Mutating a minibinder against a Streptomyces SRPBCC protein

The target was an SRPBCC domain-containing protein from Streptomyces, possibly one domain of a longer chain. Its site combined a strand available for backbone pairing, a helical surface rich in aromatic side chains, and neighbouring loops.

Target sequence: MAREFEVRRDQDLPATPEQVWDAVATGAGNLGWLYPMEVEPRVGGKATRGDSTVVAWEPPHHFAVRATQDGGFSNTLTYRIESADGGASHLRMGIHWVHTGVVDDTWNWETKTDAAEKHVDFYQHSLAGYLSHFAGRPAVYVKAGRDECTDDPADFAALRR

Starting minibinder, 63 residues: MLIVVELPVDEDDDEDEIIRLARQIYREILRKHPDAQVVFHVVYKDYDDGFFFPPLFPITFYN

This is the structural model for those sequences.
Amino acid sequence: MAREFEVRRDQDLPATPEQVWDAVATGAGNLGWLYPMEVEPRVGGKATRGDSTVVAWEPPHHFAVRATQDGGFSNTLTYRIESADGGASHLRMGIHWVHTGVVDDTWNWETKTDAAEKHVDFYQHSLAGYLSHFAGRPAVYVKAGRDECTDDPADFAALRR
Amino acid sequence: MLIVVELPVDEDDDEDEIIRLARQIYREILRKHPDAQVVFHVVYKDYDDGFFFPPLFPITFYN
């Protein structure tokens, strides 16, 4: 039987729907709160986050992407943005997992669904912080790197770009 | 200027040590960019692109 899992979160954001859209639906916006992503701005377009396909593209109100994996697993990420008073927005953000294949102990459904909820909570907080303090400002995203011989902060100094 | 730093850690790393490392990195950033604001995304070192390892916690430094 198919298994389903869904996380939905609501939040009020001190940003216009267009600002929220730019943060969630563009690669430049994602750098400030999520991680690097490229997205083709149309239904059927590719998104490089997990080899996803755009399944909804209605600026500035509705953006969704879906990734599929062999074995019958899909993960759909959805953003719905509504205007609120005072130039603010209400955002509904969610993920929806469907697994139609065999889910056995090695897949570890309970651990993965727990991680998914924490994932969504973290990035909900991160998005609110970005829109409150840095909306529309470019961000630089870097990975702190180290070789296995050192945890030297100088490795980060090479990431100034 | 906003800099977002992905900071990989091992499962057994102590949280206080992670915070100290982040603060060291933050101070190095400030030497080159004294107006920077920095957000750390602490993640497991063995993270892959499959979204099975969420970020553990944020660390934000304001100058």
């Amino acid at each position: 039987m198919a298994r389903e899992f869904e996380v939905r979160r609501d939040q009020d954001l001190p940003a216009t729907p267009e600002q929220v859209w730019d943060a969630v639906a563009t690669g430049a916006g994602n750098l400030g709160w999520l991680y690097p992503m490229e997205v083709e701005p149309r239904v059927g377009g590719k998104a490089t986050r997990g080899d996803s396909t755009v399944v909804a593209w209605e600026p500035p109100h509705h953006f969704a992407v879906r990734a599929t994996q062999d074995g019958g697993f899909s993960n759909t990420l959805t953003y719905r943005i509504e205007s609120a008073d005072g130039g603010a927005s209400h955002l509904r953000m969610g993920i929806h997992w469907v697994h139609t294949g065999v889910v056995d102990d090695t897949w570890n459904w309970e651990t993965k669904t727990d991680a998914a909820e924490k994932h969504v909570d973290f990035y909900q907080h991160s998005l609110a912080g970005y829109l409150s303090h840095f909306a529309g400002r470019p961000a630089v995203y870097v990975k702190a790197g180290r070789d296995e011989c050192t945890d030297d902060p100088a490795d980060f100094a090479a990431l100034r770009r | 200027m906003l800099i977002v730093v992905e900071l990989p850690v091992d499962e057994d790393d102590d949280e206080d040590e992670i915070i100290r490392l982040a603060r060291q990195i933050y101070r190095e950033i400030l030497r080159k960019h004294p107006d920077a604001q920095v957000v750390f995304h602490v993640v497991y070192k063995d993270y892959d692109d499959g979204f099975f390892f969420p970020p553990l916690f944020p660390i934000t430094f304001y100058n």

The binder's first strand paired with target residues V140 to A144, while its second strand and a long loop lay against the helical surface. Each mutant was made from the best design so far, called the parent, and compared with it. All structures and outcomes were computed, and none was measured by experiment.

H to N at position 41 was predicted to impair binding. In the parent, this second-strand histidine hydrogen bonded to the backbone of target L34 and rested against target F122. Asparagine can also hydrogen bond, but it is smaller and has no ring, so it may have been unable to do both jobs. The mutant could not be placed reliably on the target.

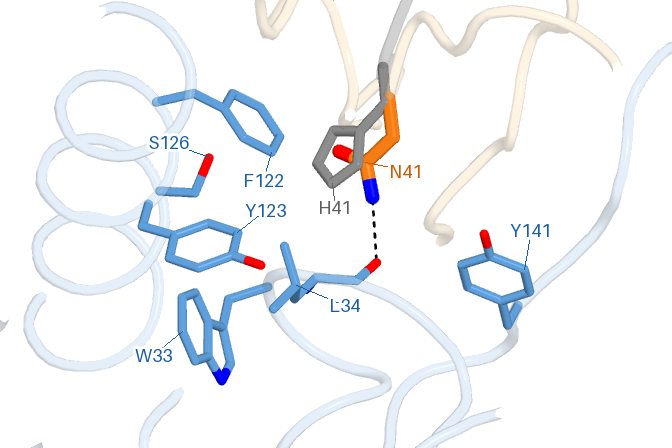
H to N at position 41, with the old side chain gray, the new one orange, and target residues including L34 and F122 blue. Dashes in these pictures mark polar contacts in a single prediction; the text counts only contacts that most of the models share.

The double mutant with L to M at position 2 and K to S at position 45 scored far below the parent. L2, on the first strand, had nestled against target Y130, F134 and A139, whereas K45, in a loop, had no consistent partner. Flexible methionine may have fitted that hydrophobic patch less well than branched leucine, but the pose was uncertain and the two effects could not be separated.

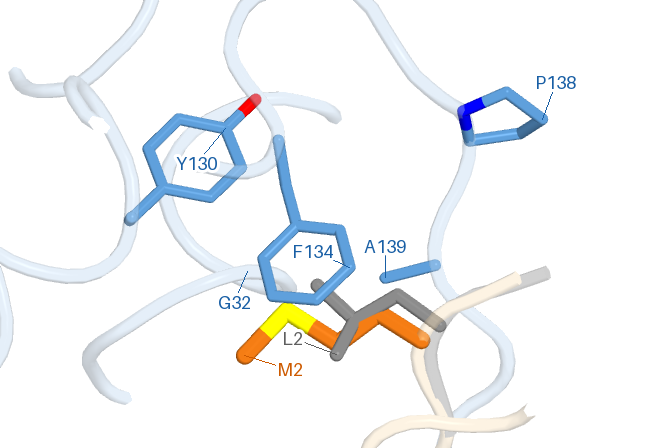
L to M at position 2, beside target Y130, F134 and A139.

P to I at position 8 left the modelled interface about as good as before, and the parent was kept. The first-strand proline had leaned on target A144. Isoleucine lay against target K143 and formed a backbone hydrogen bond with A144, plausibly using the amide hydrogen that proline lacks. Binder F51 and F53 also found new contacts, with no clear net benefit.

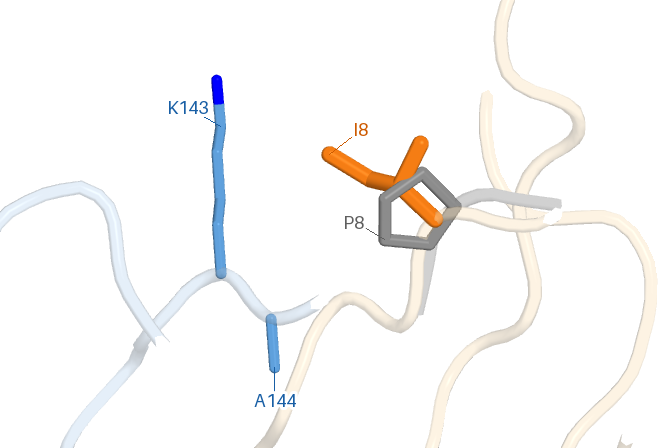
P to I at position 8, near target K143 and A144.

Changing E to D at position 6 was expected to reduce affinity. Besides pairing its backbone with target V142 and A144, the glutamate had stretched along target Y141 and K143 and hydrogen bonded to the tyrosine. Aspartate keeps the charge but is one carbon shorter, which suggested that reach mattered, although no dependable pose was available to confirm it.

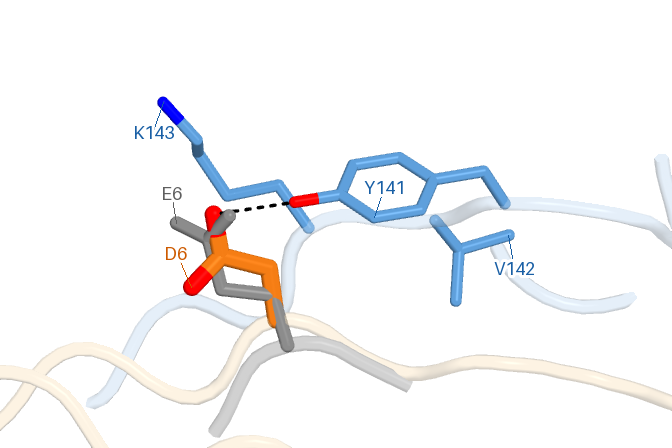
E to D at position 6, beside target Y141, V142 and K143.

With E to M at position 6 and I to E at position 25, the modelled interface deteriorated sharply. Methionine has length but no carboxylate to bond with target Y141. I25, in the binder's helix, had only grazed target A144, and a charge there might have disturbed the binder's own core. Either mutation could have been responsible, and the mutant's placement was unresolved.

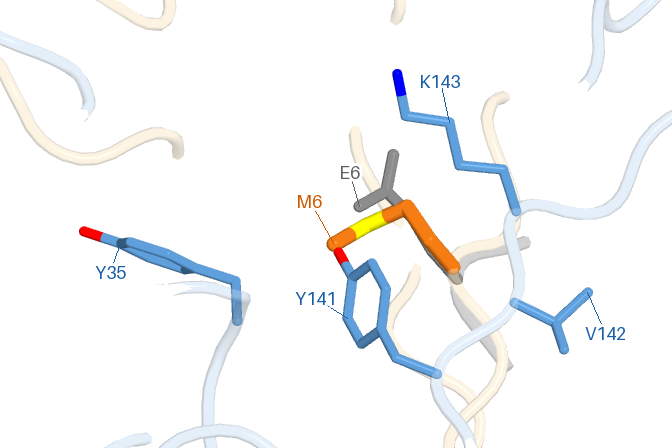
E to M at position 6, with target Y35 and Y141 to K143.

The mutant with P to N at position 55 scored below the parent. This loop proline had sat against target F122 and Y123. Asparagine is more polar and frees the backbone, so it may have suited the aromatic surface less well or loosened the loop. The model gave no trustworthy pose to distinguish these possibilities.

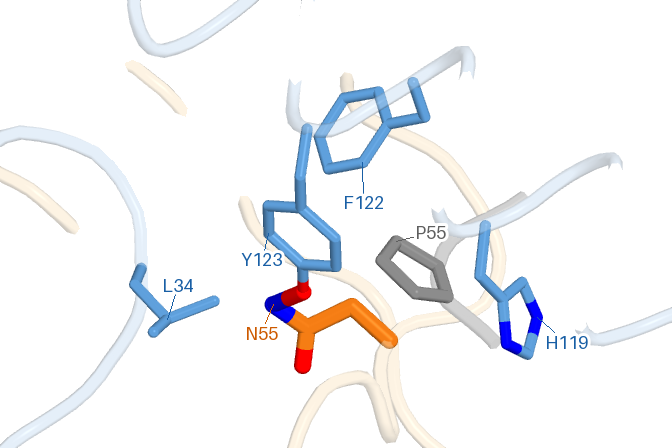
P to N at position 55, near target H119, F122 and Y123.

Q to L at position 37 was predicted to weaken binding. The second-strand glutamine had lain against target F134. Leucine might seem a natural partner for phenylalanine, so that contact did not explain the result, and the mutant's pose was uncertain. The amide or the unbranched shape of glutamine may have mattered.

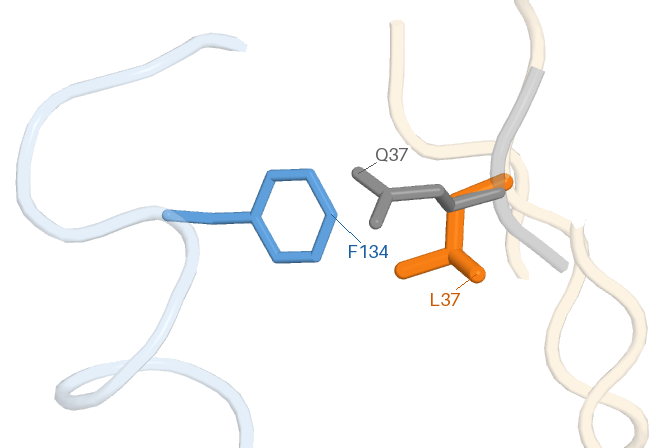
Q to L at position 37, beside target F134.

L to A at position 2 was expected to reduce affinity greatly, and it yielded no reliable pose. A methyl group probably could not fill the space that leucine had occupied among target Y130, F134 and A139. Unlike the earlier double mutant, this one isolated position 2 and showed how much the prediction depended on its side chain.

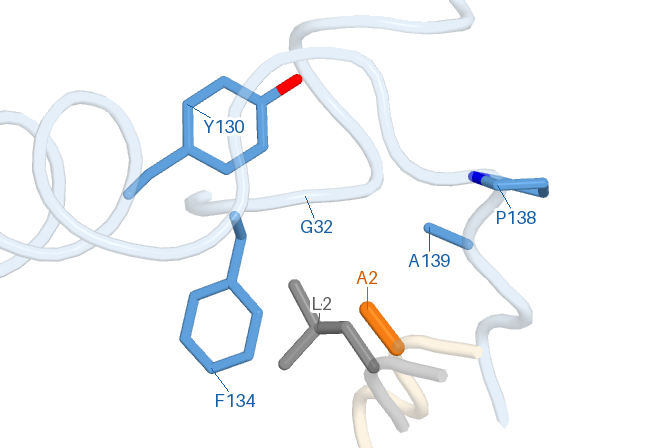
L to A at position 2, among target Y130, F134 and A139.

F to E at position 51 was predicted to improve binding, and this mutant became the parent. The loop phenylalanine had made only glancing contact with target H119. After the mutation the binder shifted, the backbone of E51 hydrogen bonded to H119, and binder F52 reached target W97. Because the new bond came from the backbone, the gain may have reflected a better-seated loop more than the added charge.

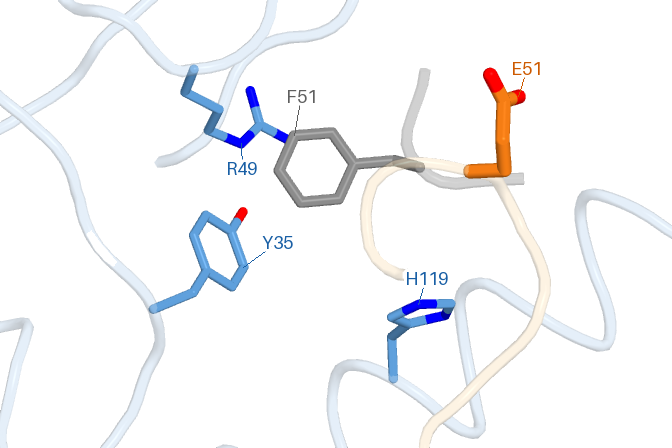
F to E at position 51, with target Y35, R49 and H119.

H to N at position 41, repeated in the new parent, scored far below it. Here the histidine had rested against target W33 and F122, and the mutant again lacked a credible pose. The result in both backgrounds supported the idea that asparagine was too small to replace a ring at this aromatic spot.

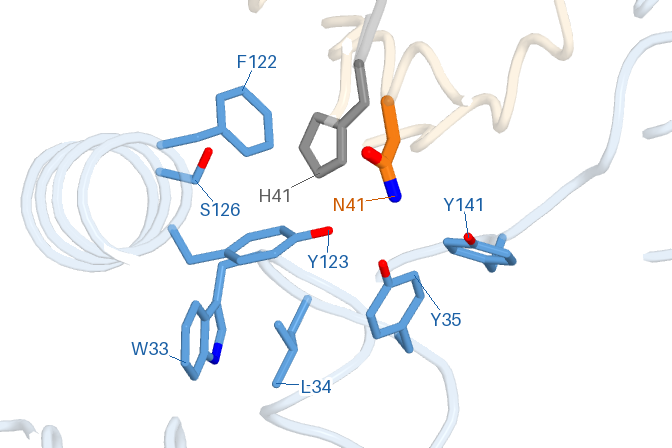
H to N at position 41, near target W33, L34 and F122.

The modelled interface deteriorated with L to E at position 7. Both side chains only brushed target A144, so the contacts offered no explanation. Glutamate may have been a poorer fit for the binder's first strand or its hydrophobic interior.

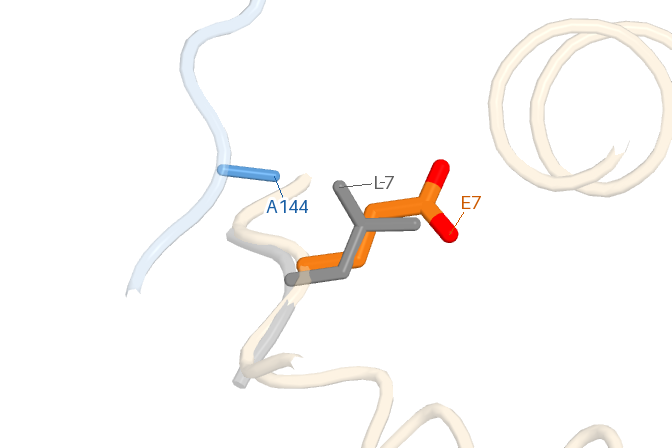
L to E at position 7, near target A144, with the old binder laid onto the new pose.

M to F at position 1 together with F to M at position 52 was expected to reduce affinity. At the start of the first strand, a faint contact with target V140 became an equally faint one with P138. In the loop, F52 had lain against target W97 and K112, whereas methionine met T111 instead. Binder L2 gained contacts with target G32 and P138, but binder Q37 lost a hydrogen bond to target R137. That bond or the aromatic packing could have been the cost, and neither mutation was tested alone.

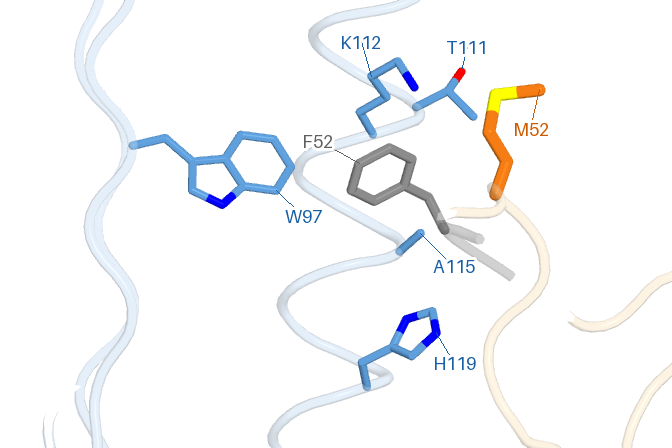
F to M at position 52, with target W97, T111 and K112.

P to L at position 8 combined with V to F at position 43 scored above the parent, and both mutations were carried forward. Like isoleucine before it, L8 formed a backbone hydrogen bond with target A144. On the second strand, V43 had lacked a steady partner, while the larger phenylalanine just reached target H119 and Y123. The pose shifted, bringing binder L7 against target A144, binder H33 against target L159, and binder H41 into a hydrogen bond with target S126. Binder P54 and P55 lost their contacts with target H119 and Y123, respectively. The same backbone bond had brought no net gain with isoleucine, so it was probably not the whole explanation, and the credit belonged to the pair.

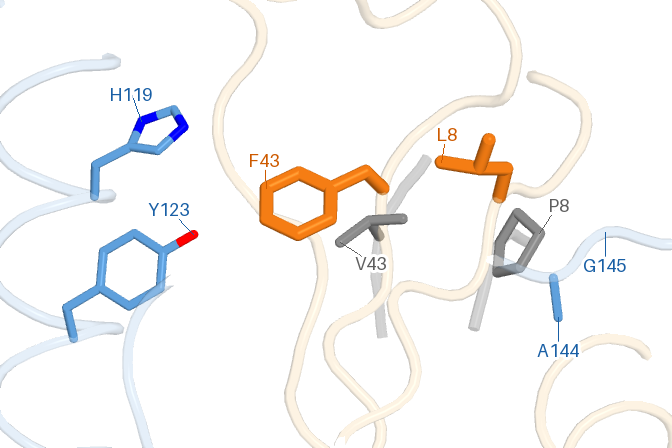
P to L at position 8 and V to F at position 43, with target H119, Y123, A144 and G145.

R to E at position 20 with H to K at position 41 was predicted to impair binding severely. Position 20, in the helix, had no stable target contact in either form. Lysine at 41 hydrogen bonded to target Y141 and the L34 backbone and lay against F122 and Y123, but it gave up the histidine's contacts with W33 and S126. Binder I29 also left target F156. Burying a charge among aromatic rings may have outweighed the new bonds, though the charge reversal in the helix could have contributed.

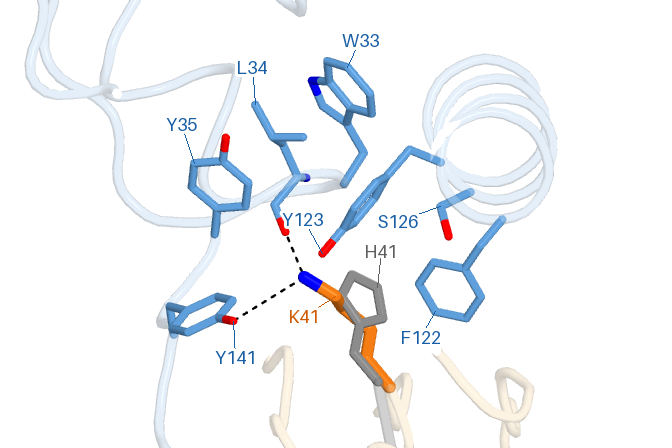
H to K at position 41, among target W33, L34, F122, Y123, S126 and Y141.

The mutant carrying E to Q at position 17 and H to Y at position 41 scored far below the parent. Helix position 17 remained in marginal contact with target R146, though without its negative charge. Tyrosine at 41 still met target W33 and F122, but it pressed against S126 without hydrogen bonding, and binder P55 lost touch with target K118. A ring alone was perhaps insufficient, although position 17 could not be ruled out.

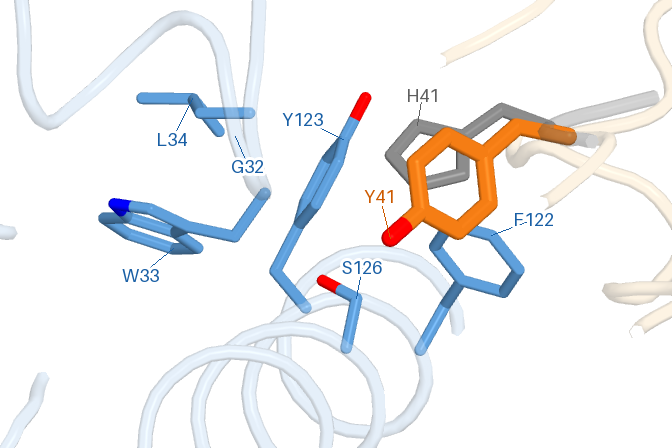
H to Y at position 41, beside target W33, F122 and S126.

Y to K at position 62 was expected to enhance affinity, giving a new parent. Near the binder's C terminus, the tyrosine had rested on target H133 and F134, whereas lysine hydrogen bonded to H133. Binder V39 now met F134, and binder E51 lay against target T111 and formed a salt bridge with K112. Removing the bulky ring may have allowed this resettling. Binder P55 lost its contacts with target K118, H119 and F122, which suggested that they were dispensable in this pose.

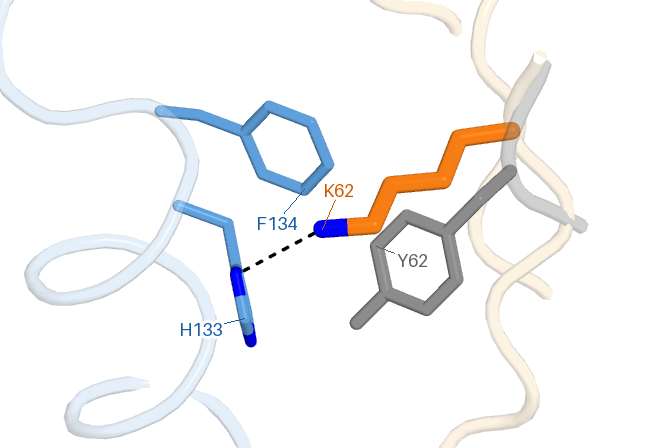
Y to K at position 62, beside target H133 and F134.

Y to F at position 47 scored about level with the parent and was not kept. The loop tyrosine had lain against target H119 and hydrogen bonded to it. Phenylalanine, lacking the hydroxyl, held no steady contact, and the backbone of binder D49 lost a hydrogen bond to target K112. These interactions apparently added little, perhaps because water competes well for exposed polar groups.

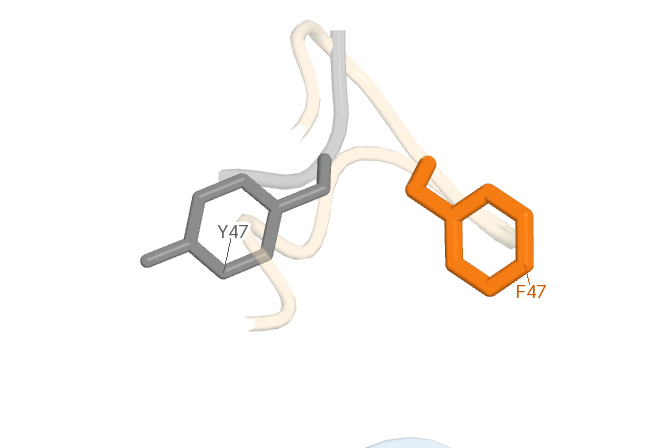
Y to F at position 47, with the old binder laid onto the new pose and no target residue close enough to be drawn.

The best design carried P to L at position 8, V to F at position 43, F to E at position 51 and Y to K at position 62. It scored far above the starting design, and its interface was predicted with confidence.

Final sequence: MLIVVELLVDEDDDEDEIIRLARQIYREILRKHPDAQVVFHVFYKDYDDGEFFPPLFPITFKN

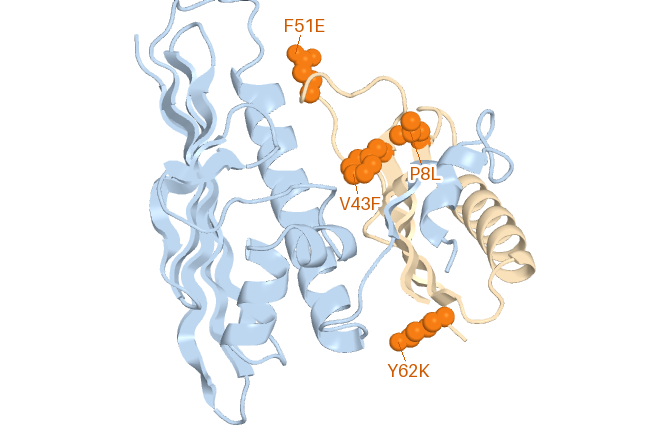
The final complex, with the target pale blue, the binder pale orange, and side chains that differ from the start as orange spheres.

The predictions favored a binder strand paired with target V140 to A144, with leucine at position 2 filling the patch at target Y130, F134 and A139, and glutamate at position 6 reaching target Y141. Leucine was preferred to glutamate at position 7. On the second strand, they favored histidine at position 41, a compact ring able to pack against target W33 and F122 while hydrogen bonding to S126, and glutamine at position 37, by target F134 and R137. Leucine at 8 and phenylalanine at 43 were favored as a pair, with the latter finally resting on target F122.

Around the edges, the predictions preferred charged side chains to aromatic ones at positions 51 and 62, facing target K112 and H133, and were indifferent to the hydroxyl at position 47. They argued against shortening the side chains at positions 2 and 6, replacing binder H41, putting leucine at 37 or, at least in the starting pose, putting asparagine at 55. Added contacts alone were an unreliable guide to predicted affinity.